The starting design was an 84-residue minibinder against a glycosyl transferase family 1 domain-containing protein from Geoalkalibacter subterraneus.

Target sequence: MRSADVIVLPSYAEGLPMALLEGMAYGLAVLSTNVGGIPELVSEGRDGILIEPGDIDALARAMHKLSADKLLAEHMGRAARQKIINEYGMPAMTSKLSQLYLSFGH

Starting binder sequence: PPLPDVDYDEARKLAAGKSKKEAVKRLEEMQKEAEEEEEDSDFEVIVIAEGDDDDGWGNALPMAFIIFFLAKRFKMRVIIYLHN

Predicted structure:
Amino acid sequence: MRSADVIVLPSYAEGLPMALLEGMAYGLAVLSTNVGGIPELVSEGRDGILIEPGDIDALARAMHKLSADKLLAEHMGRAARQKIINEYGMPAMTSKLSQLYLSFGH
Amino acid sequence: PPLPDVDYDEARKLAAGKSKKEAVKRLEEMQKEAEEEEEDSDFEVIVIAEGDDDDGWGNALPMAFIIFFLAKRFKMRVIIYLHN
Repeated sequence: MRSADVIVLPSYAEGLPMALLEGMAYGLAVLSTNVGGIPELVSEGRDGILIEPGDIDALARAMHKLSADKLLAEHMGRAARQKIINEYGMPAMTSKLSQLYLSFGH
Repeated sequence: PPLPDVDYDEARKLAAGKSKKEAVKRLEEMQKEAEEEEEDSDFEVIVIAEGDDDDGWGNALPMAFIIFFLAKRFKMRVIIYLHN
């Protein structure tokens, strides 16, 4: 079974972190808590999966779903990337996240 | 389907008493240990933490360890982003 490429944000913090934007631009599916500005960026079921903070059952089900359905995970990652390109343009490639992914991704 | 067999008590023990920085370091150690045991390139966890040190990480730290266990079980490549 091929693994999925996913960015997971289990935090309770508010705001819209740059790392989330960059992960979406890189084509990662989003698995995140449904807090702060995240629901305004991420559309449940389209570019990611949103869970309530601390909901371990929902976290496990979401990760299982993305691992078991690689086509869904890839489609969500592409939808996330398209949304960032359309609404924000491509983020700078100097972020720590982008450089780490490039170092592993070739 | 039923919840995968996740060692919830171990996740809580690993998180107990740790700062964000200490938890990140422990997760990086756990990833290295797992790589030495199996050489399986399909499993990978990268942890990125941003924000101030002590801003109420309570429930988020155990969740990070749970995500690690699940990624290992499901053979996933994930980035865990801890933001305060």

The binder's second strand paired with the target's V6–L9 strand through backbone hydrogen bonds. On one side, the binder's third helix covered a hydrophobic patch formed by target P10, I56, L59 and M63. On the other, its first strand lay against target L97 and L100.

All structures and outcomes here were computed by a model, and none was measured. Every mutation was in the binder, and each mutant was compared with its parent, the best design up to that point.

## Mutant 1

I46→V/F74→L/I80→S changed residues that rested on target L100, on target M63, H64 and S67, and on target P10, respectively. On this prediction, the set would make binding weaker.

The binder shifted, and its V46 now paired with the target strand. Binder L74 lost target S67, and binder S80 had no stable partner. Shrinking three hydrophobic side chains probably loosened the fit, though their shares could not be separated.

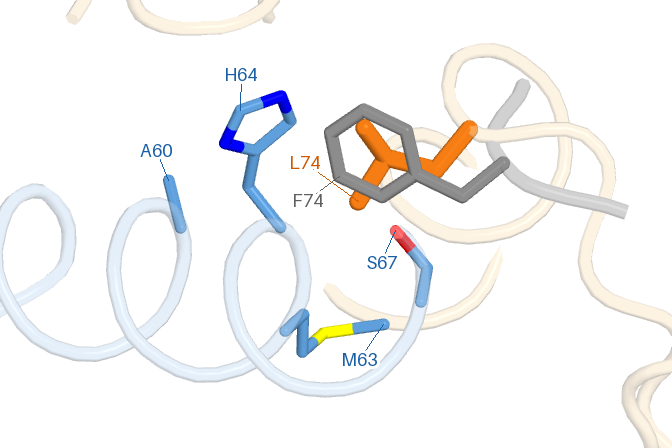
F74→L near target M63, H64 and S67, with the old side chain gray, the new one orange and the target blue. Throughout, dashed lines are the polar contacts of just the one model drawn; the description keeps to bonds found in a majority of the models.

## Mutant 2

In E10→K/I79→F, the glutamate had no lasting target contact, while the isoleucine paired with target V6 and V8 and leaned on target I7 and L97. The predicted result was essentially unaltered binding.

Binder K10 stayed out of the interface. Binder F79 kept the strand pairing and exchanged target L97 for L28, Y101 and F104. The ring reached further without evident benefit, and the starting design remained the parent.

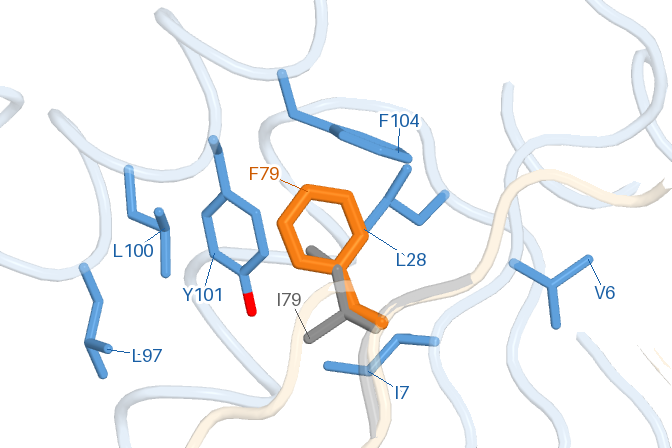
I79→F among target I7, L28, L97, Y101 and F104.

## Mutant 3

E44→M/I66→M/V78→W replaced a glutamate without a steady partner, an isoleucine on target I56, and a valine that grazed target V6, V8 and M63. The model's verdict was probable impairment.

Binder M44 reached target S3, A4 and F104, binder M66 retained target I56, and binder W78 pressed against the residues valine had grazed. However, binder M76 lost target M63 and binder I80 lost target P10. The bulky indole may have displaced neighbouring packing.

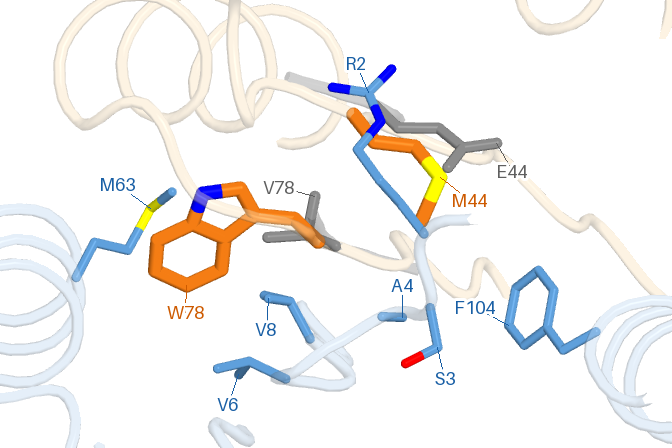
V78→W and E44→M with target S3, A4, V6, V8, M63 and F104.

## Mutant 4

A60→L/I67→L/I80→D altered an alanine against target S11, an isoleucine on target V8, P10, L59 and M63, and another on target P10. On this prediction, these mutations would make binding much weaker.

The binder moved. Its L67 kept the same partners, but its L60 and D80 had none. A carboxylate beside the target's nonpolar P10 was a plausible cause, since mutant 1 also shifted with a polar residue at binder position 80.

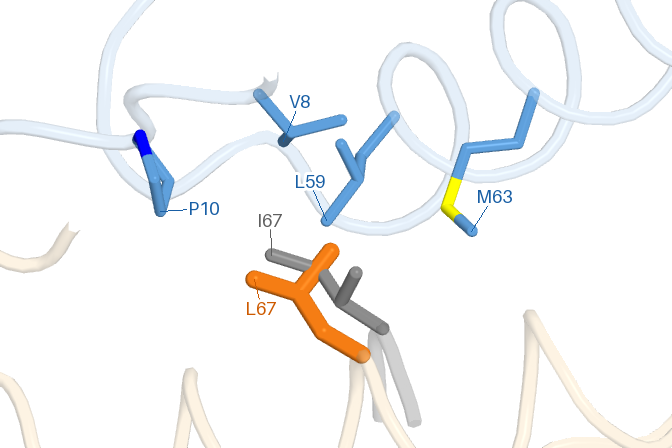
I67→L against target V8, P10, L59 and M63.

## Mutant 5

A60→S/A71→F/I79→V changed the alanine on target S11, an alanine just brushing target M63, and the isoleucine on target I7 and L97. What this produced in the model was far weaker binding.

In a shifted pose, binder S60 only skimmed target P10 and Y12, binder F71 lay on target V8 and M63, and binder V79 traded its side-chain partners for target F104. The ring may have wedged the helix away, as binder I67 lost target M63.

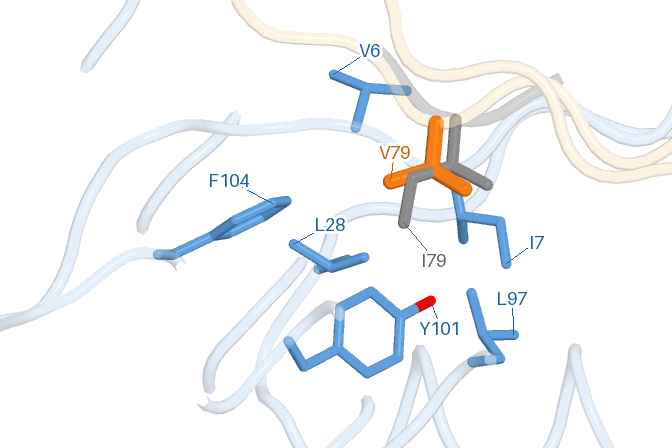
I79→V with target I7, L28, L97 and F104.

## Mutant 6

E35→A/I66→L/Y81→I replaced a glutamate outside the interface, the isoleucine on target I56, and a tyrosine against target I7, L9, P17 and A19. The computed effect on binding was probable improvement, and this mutant became the parent.

Binder A35 made no contact, while binder L66 added target L59. Binder I81 kept tyrosine's partners and its backbone bond to target V8, and added target L20. Nearby, binder I48 and E50 gained contacts along target P17–A19. A compact aliphatic residue may have let the sheet settle closer, although the helix mutation could also have contributed.

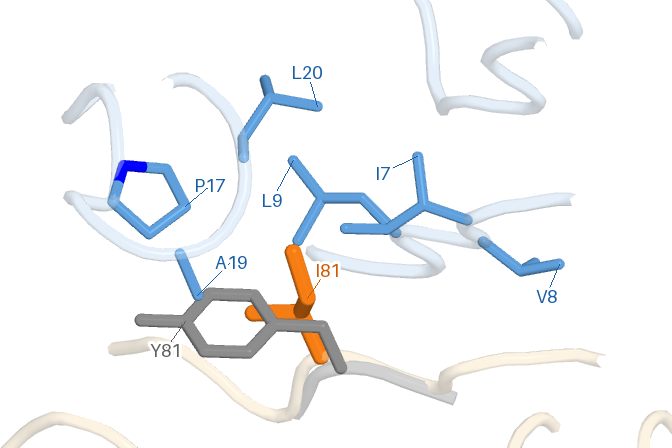
Y81→I among target I7, L9, P17, A19 and L20.

## Mutant 7

A60→L/V78→L enlarged two residues that only brushed the target, the alanine at target P10 and Y12 and the valine at target V6, V8 and M63. On this prediction, the pair would make binding stronger, and it was carried into the new parent.

Binder L60 packed against target P10 and Y12, and binder L78 against target V6 and V8. Binder P4 gained target I56 and D57, while binder R77 lost its salt bridge to target D5. The leucines probably filled spare room. A60→L had also appeared in mutant 4, so that loss likely reflected its companion mutations or the earlier parent.

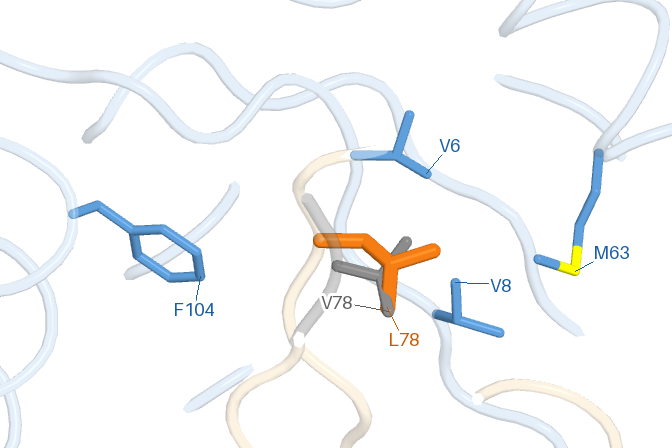
V78→L beside target V6, V8 and M63.

## Mutant 8

F69→L/L78→V changed a phenylalanine with no stable target contact and reverted the leucine on target V6 and V8. What it produced in the prediction was about the same binding, so the parent stood.

Binder L69 remained uninvolved, and binder V78 packed only on target V8. Unless F69→L masked a loss, either residue served at position 78, which suggested that A60→L had supplied much of the preceding gain.

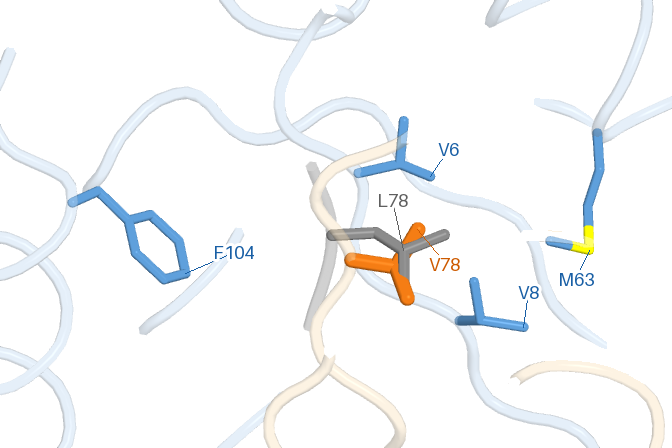
L78→V beside target V6, V8 and M63.

## Mutant 9

In E28→N/F74→L/I79→F, the glutamate had no target partner, the phenylalanine covered target M63, H64 and S67, and the isoleucine now sat on target I7 and F104. The predicted effect was probable impairment.

Binder N28 touched nothing on the target, and binder L74 again lost target S67. Binder F79 added target A4 and L28, but binder P4 came off the target. Both mutants containing F74→L had now fallen behind, which hinted that the ring's reach mattered, though neither isolated it.

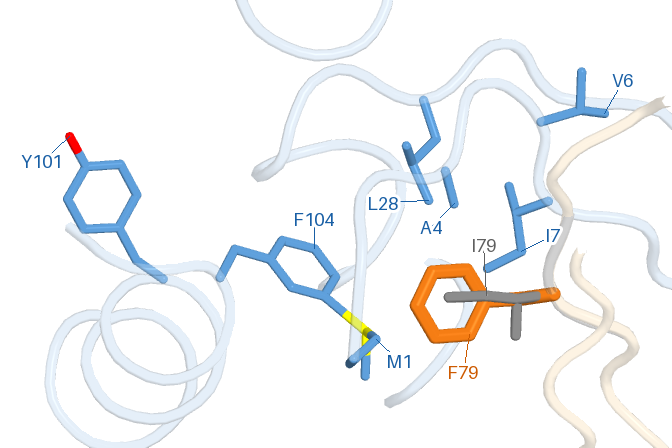
I79→F with target A4, I7, L28 and F104.

## Mutant 10

L70→P/R77→M/L82→I replaced a leucine on target L59, A60 and M63, an arginine whose backbone bonded to target D5, and a leucine skimming target P10. On this prediction, the combination would make binding far weaker.

The model could not place the binder reliably, so no new contacts could be assigned. Proline was the leading suspect, because it lacks the amide hydrogen a helix needs and would probably distort this central binding helix.

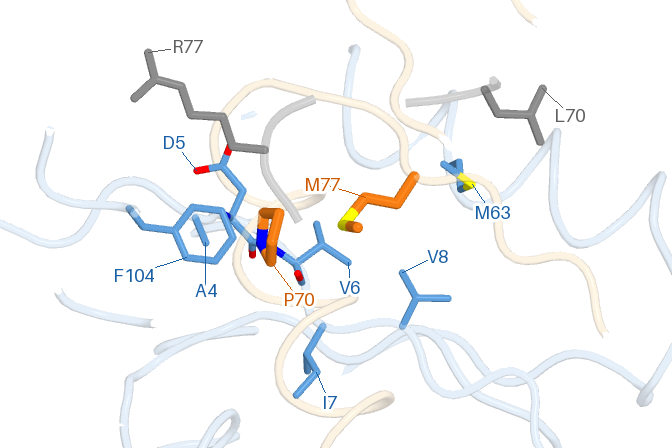
R77→M and L70→P laid onto the parent's pose, near target D5, V6, V8 and M63.

## Mutant 11

P1→Q/I79→F changed the terminal proline, which had no steady partner, and the isoleucine on target I7 and F104. The model returned weaker binding.

Binder Q1 made no contact. Binder F79 added target A4, L28 and L100, while binder P4 lost target I56 and D57. Phenylalanine had been tolerated in the starting design but accompanied losses twice in this parent, perhaps because the revised interface accommodated the ring less well.

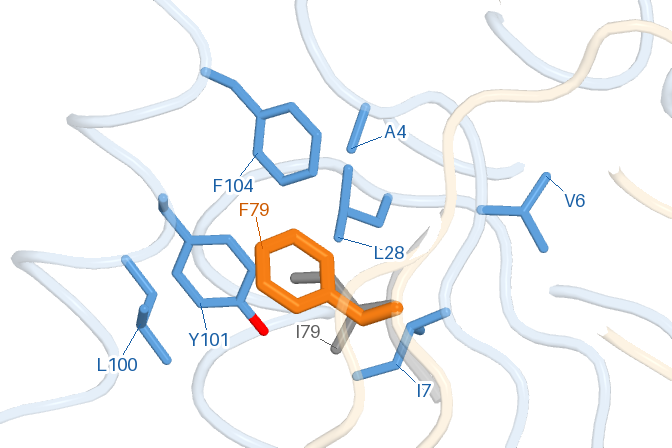
I79→F among target A4, I7, L28, L100 and F104.

## Mutant 12

P4→H/E44→N replaced the proline on target I56, D57 and A60 and the glutamate lying against target F104. For computed binding, the pair was probably a wash, and it was not kept.

Binder H4 retained proline's partners and hydrogen-bonded to target D57. Binder N44 left target F104 for the backbone of target S3, and binder R77 regained its salt bridge. These peripheral polar bonds may have done little more than replace bonds to water.

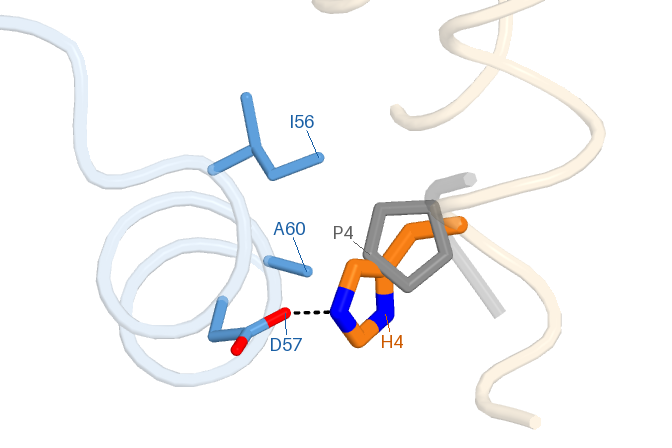
P4→H beside target I56, D57 and A60.

## Mutant 13

M76→K/I79→S altered the methionine on target M63 and S67 and the isoleucine on target I7 and F104. On this prediction, the two would make binding much weaker.

Binder K76 formed a salt bridge with target D5 but lost target M63. Binder S79 kept the backbone pairing and lost its side-chain packing. Strand hydrogen bonds and a new charge pair apparently could not replace the hydrophobic cover.

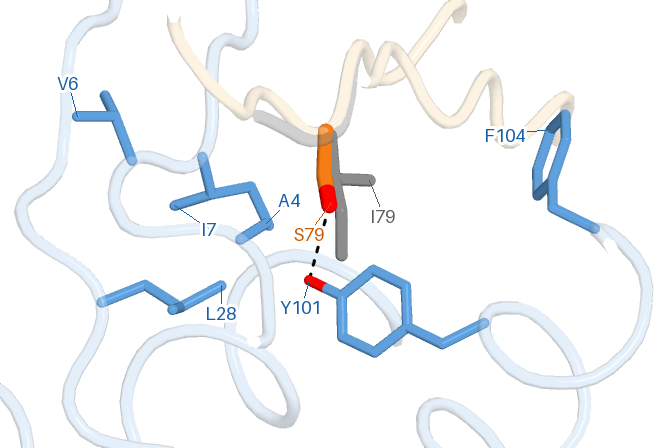
I79→S near target V6, I7, L28 and F104.

## Mutant 14

E50→Q/L70→E/L78→H changed a glutamate bonded to the backbone of target A19, the leucine on target L59, A60 and M63, and the leucine on target V6 and V8. What these produced in the model was greatly weakened binding.

The binder shifted and its Q50 lost the bond. Binder E70 retained only target M63, and binder H78 scarcely reached target V6. Placing charged and polar groups on a hydrophobic surface probably cost hydration without providing partners in return.

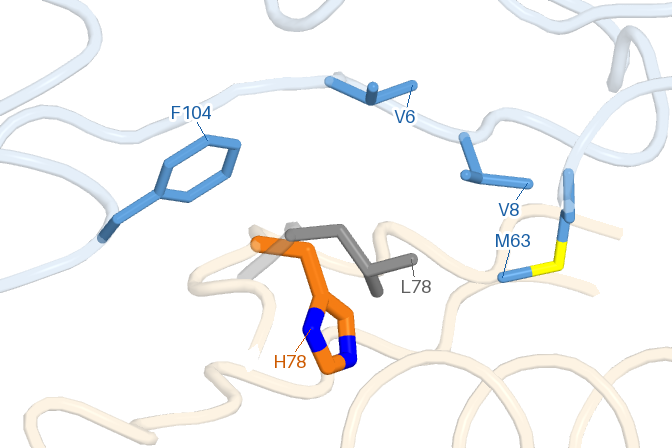
L78→H near target V6, V8 and M63.

## Mutant 15

M63→A/L66→R/H83→N replaced binder residues resting on target P10 and I56, on target I56 and L59, and on target G15 and P17, respectively. The forecast for binding was probable impairment.

Binder A63 kept only target P10, and binder N83 only target P17. Binder R66 stayed on target I56 and bonded to its backbone, but lost target L59. Each position gave up some packing, so the cost may have been shared.

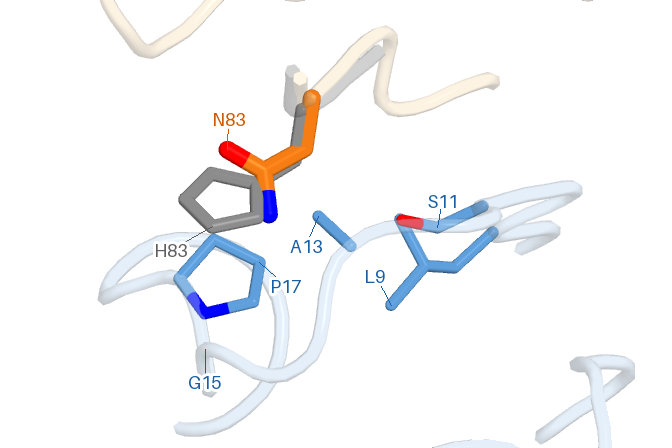
H83→N beside target A13, G15 and P17.

## Mutant 16

A71→W/I79→M changed the alanine grazing target M63 and the isoleucine on target I7 and F104. On this prediction, the pair would make binding far weaker.

Binder W71 still only grazed target M63, while binder M79 exchanged target F104 for L28. Binder P4 and E44 also lost contacts. These changes did not fully explain so large a drop. Together with mutant 5, the result suggested that binder position 71 had little room for a ring, although both mutants also altered position 79.

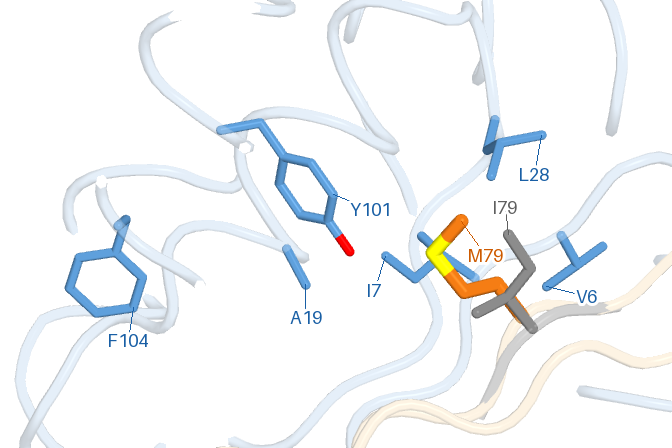
I79→M with target I7, L28, Y101 and F104.

## Mutant 17

N59→Q/R77→K changed the asparagine against target Y12 and the arginine whose backbone bonded to target D5. The predicted outcome was practically unchanged binding, and the parent stayed.

Both contacts survived. Glutamine preserved the amide, and lysine offered the same backbone and charge, which likely explained the tolerance.

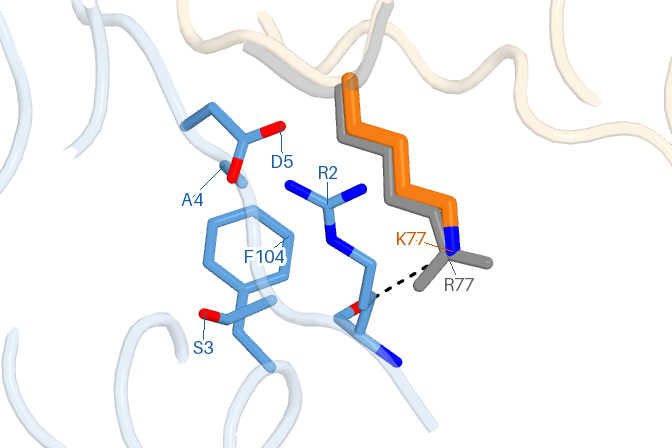
R77→K near target S3, A4 and D5.

## Mutant 18

M76→Y/I81→R replaced the methionine on target M63 and S67 and the isoleucine nestled among target I7, L9, P17, A19 and L20. The modelled effect on binding was probable severe impairment.

The pose changed. Binder Y76 kept methionine's partners, bonded to their backbones and added target V6. Binder R81 formed a salt bridge with target E22, abandoning both the hydrophobic pocket and the backbone bond to target V8. Emptying that pocket was the likelier cause.

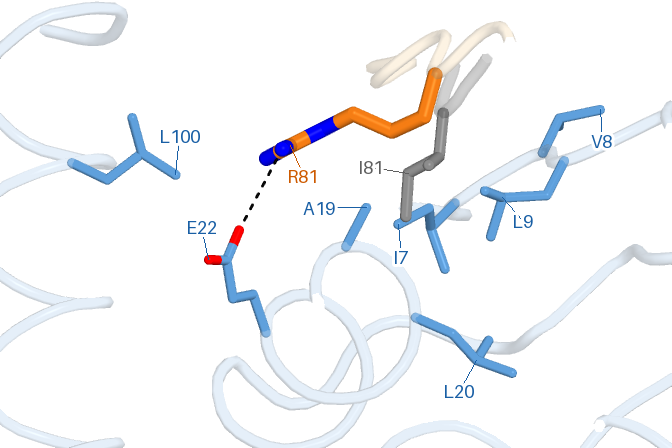
I81→R with target I7, L9, A19, L20 and E22.

## The resulting design

The best design was mutant 7, carrying E35→A/A60→L/I66→L/V78→L/Y81→I. It was predicted to bind better than the starting design, and its interface was modelled with confidence.

Final binder sequence: PPLPDVDYDEARKLAAGKSKKEAVKRLEEMQKEAAEEEEDSDFEVIVIAEGDDDDGWGNLLPMAFLIFFLAKRFKMRLIIILHN

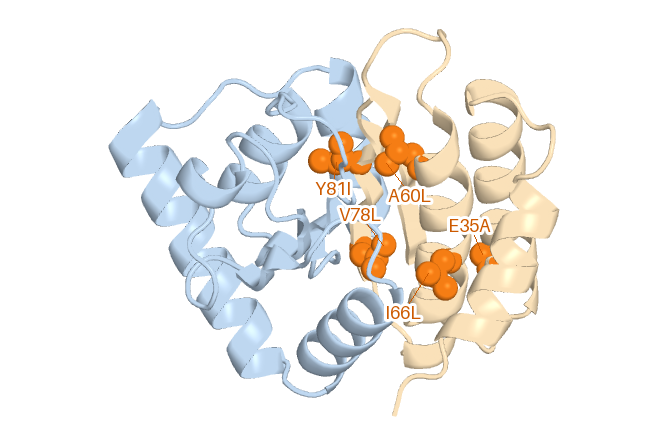
The final complex, with the target pale blue, the binder pale orange and the side chains that differ from the start as orange spheres.

The predictions favored a binder strand paired with target V6 and V8, with hydrophobic packing on both sides. On one side, binder position 81 did best with isoleucine in the pocket of target I7, L9, P17, A19 and L20. Isoleucine also suited binder position 79, against target I7 and F104, where no replacement came with a gain. On the other side, binder position 78 accepted leucine or valine.

Along the binder helix, the favored residues were L60 on target P10 and Y12, then M63, L66, I67 and L70 over the target's P10, I56, L59 and M63 patch. Binder F74 and M76 extended that cover to target S67. Binder positions 4, 44, 59 and 77 tolerated the polar substitutions of mutants 12 and 17, without predicted benefit.

The predictions disfavored combinations that put polar or charged residues at binder positions 66, 70, 76 or 78–81, large rings at 71 or 78, or proline in the binding helix. Because mutations came in groups, these individual assignments remained inferences. Overall, the model preferred well-fitted aliphatic side chains, and new salt bridges did not make up for lost hydrophobic packing.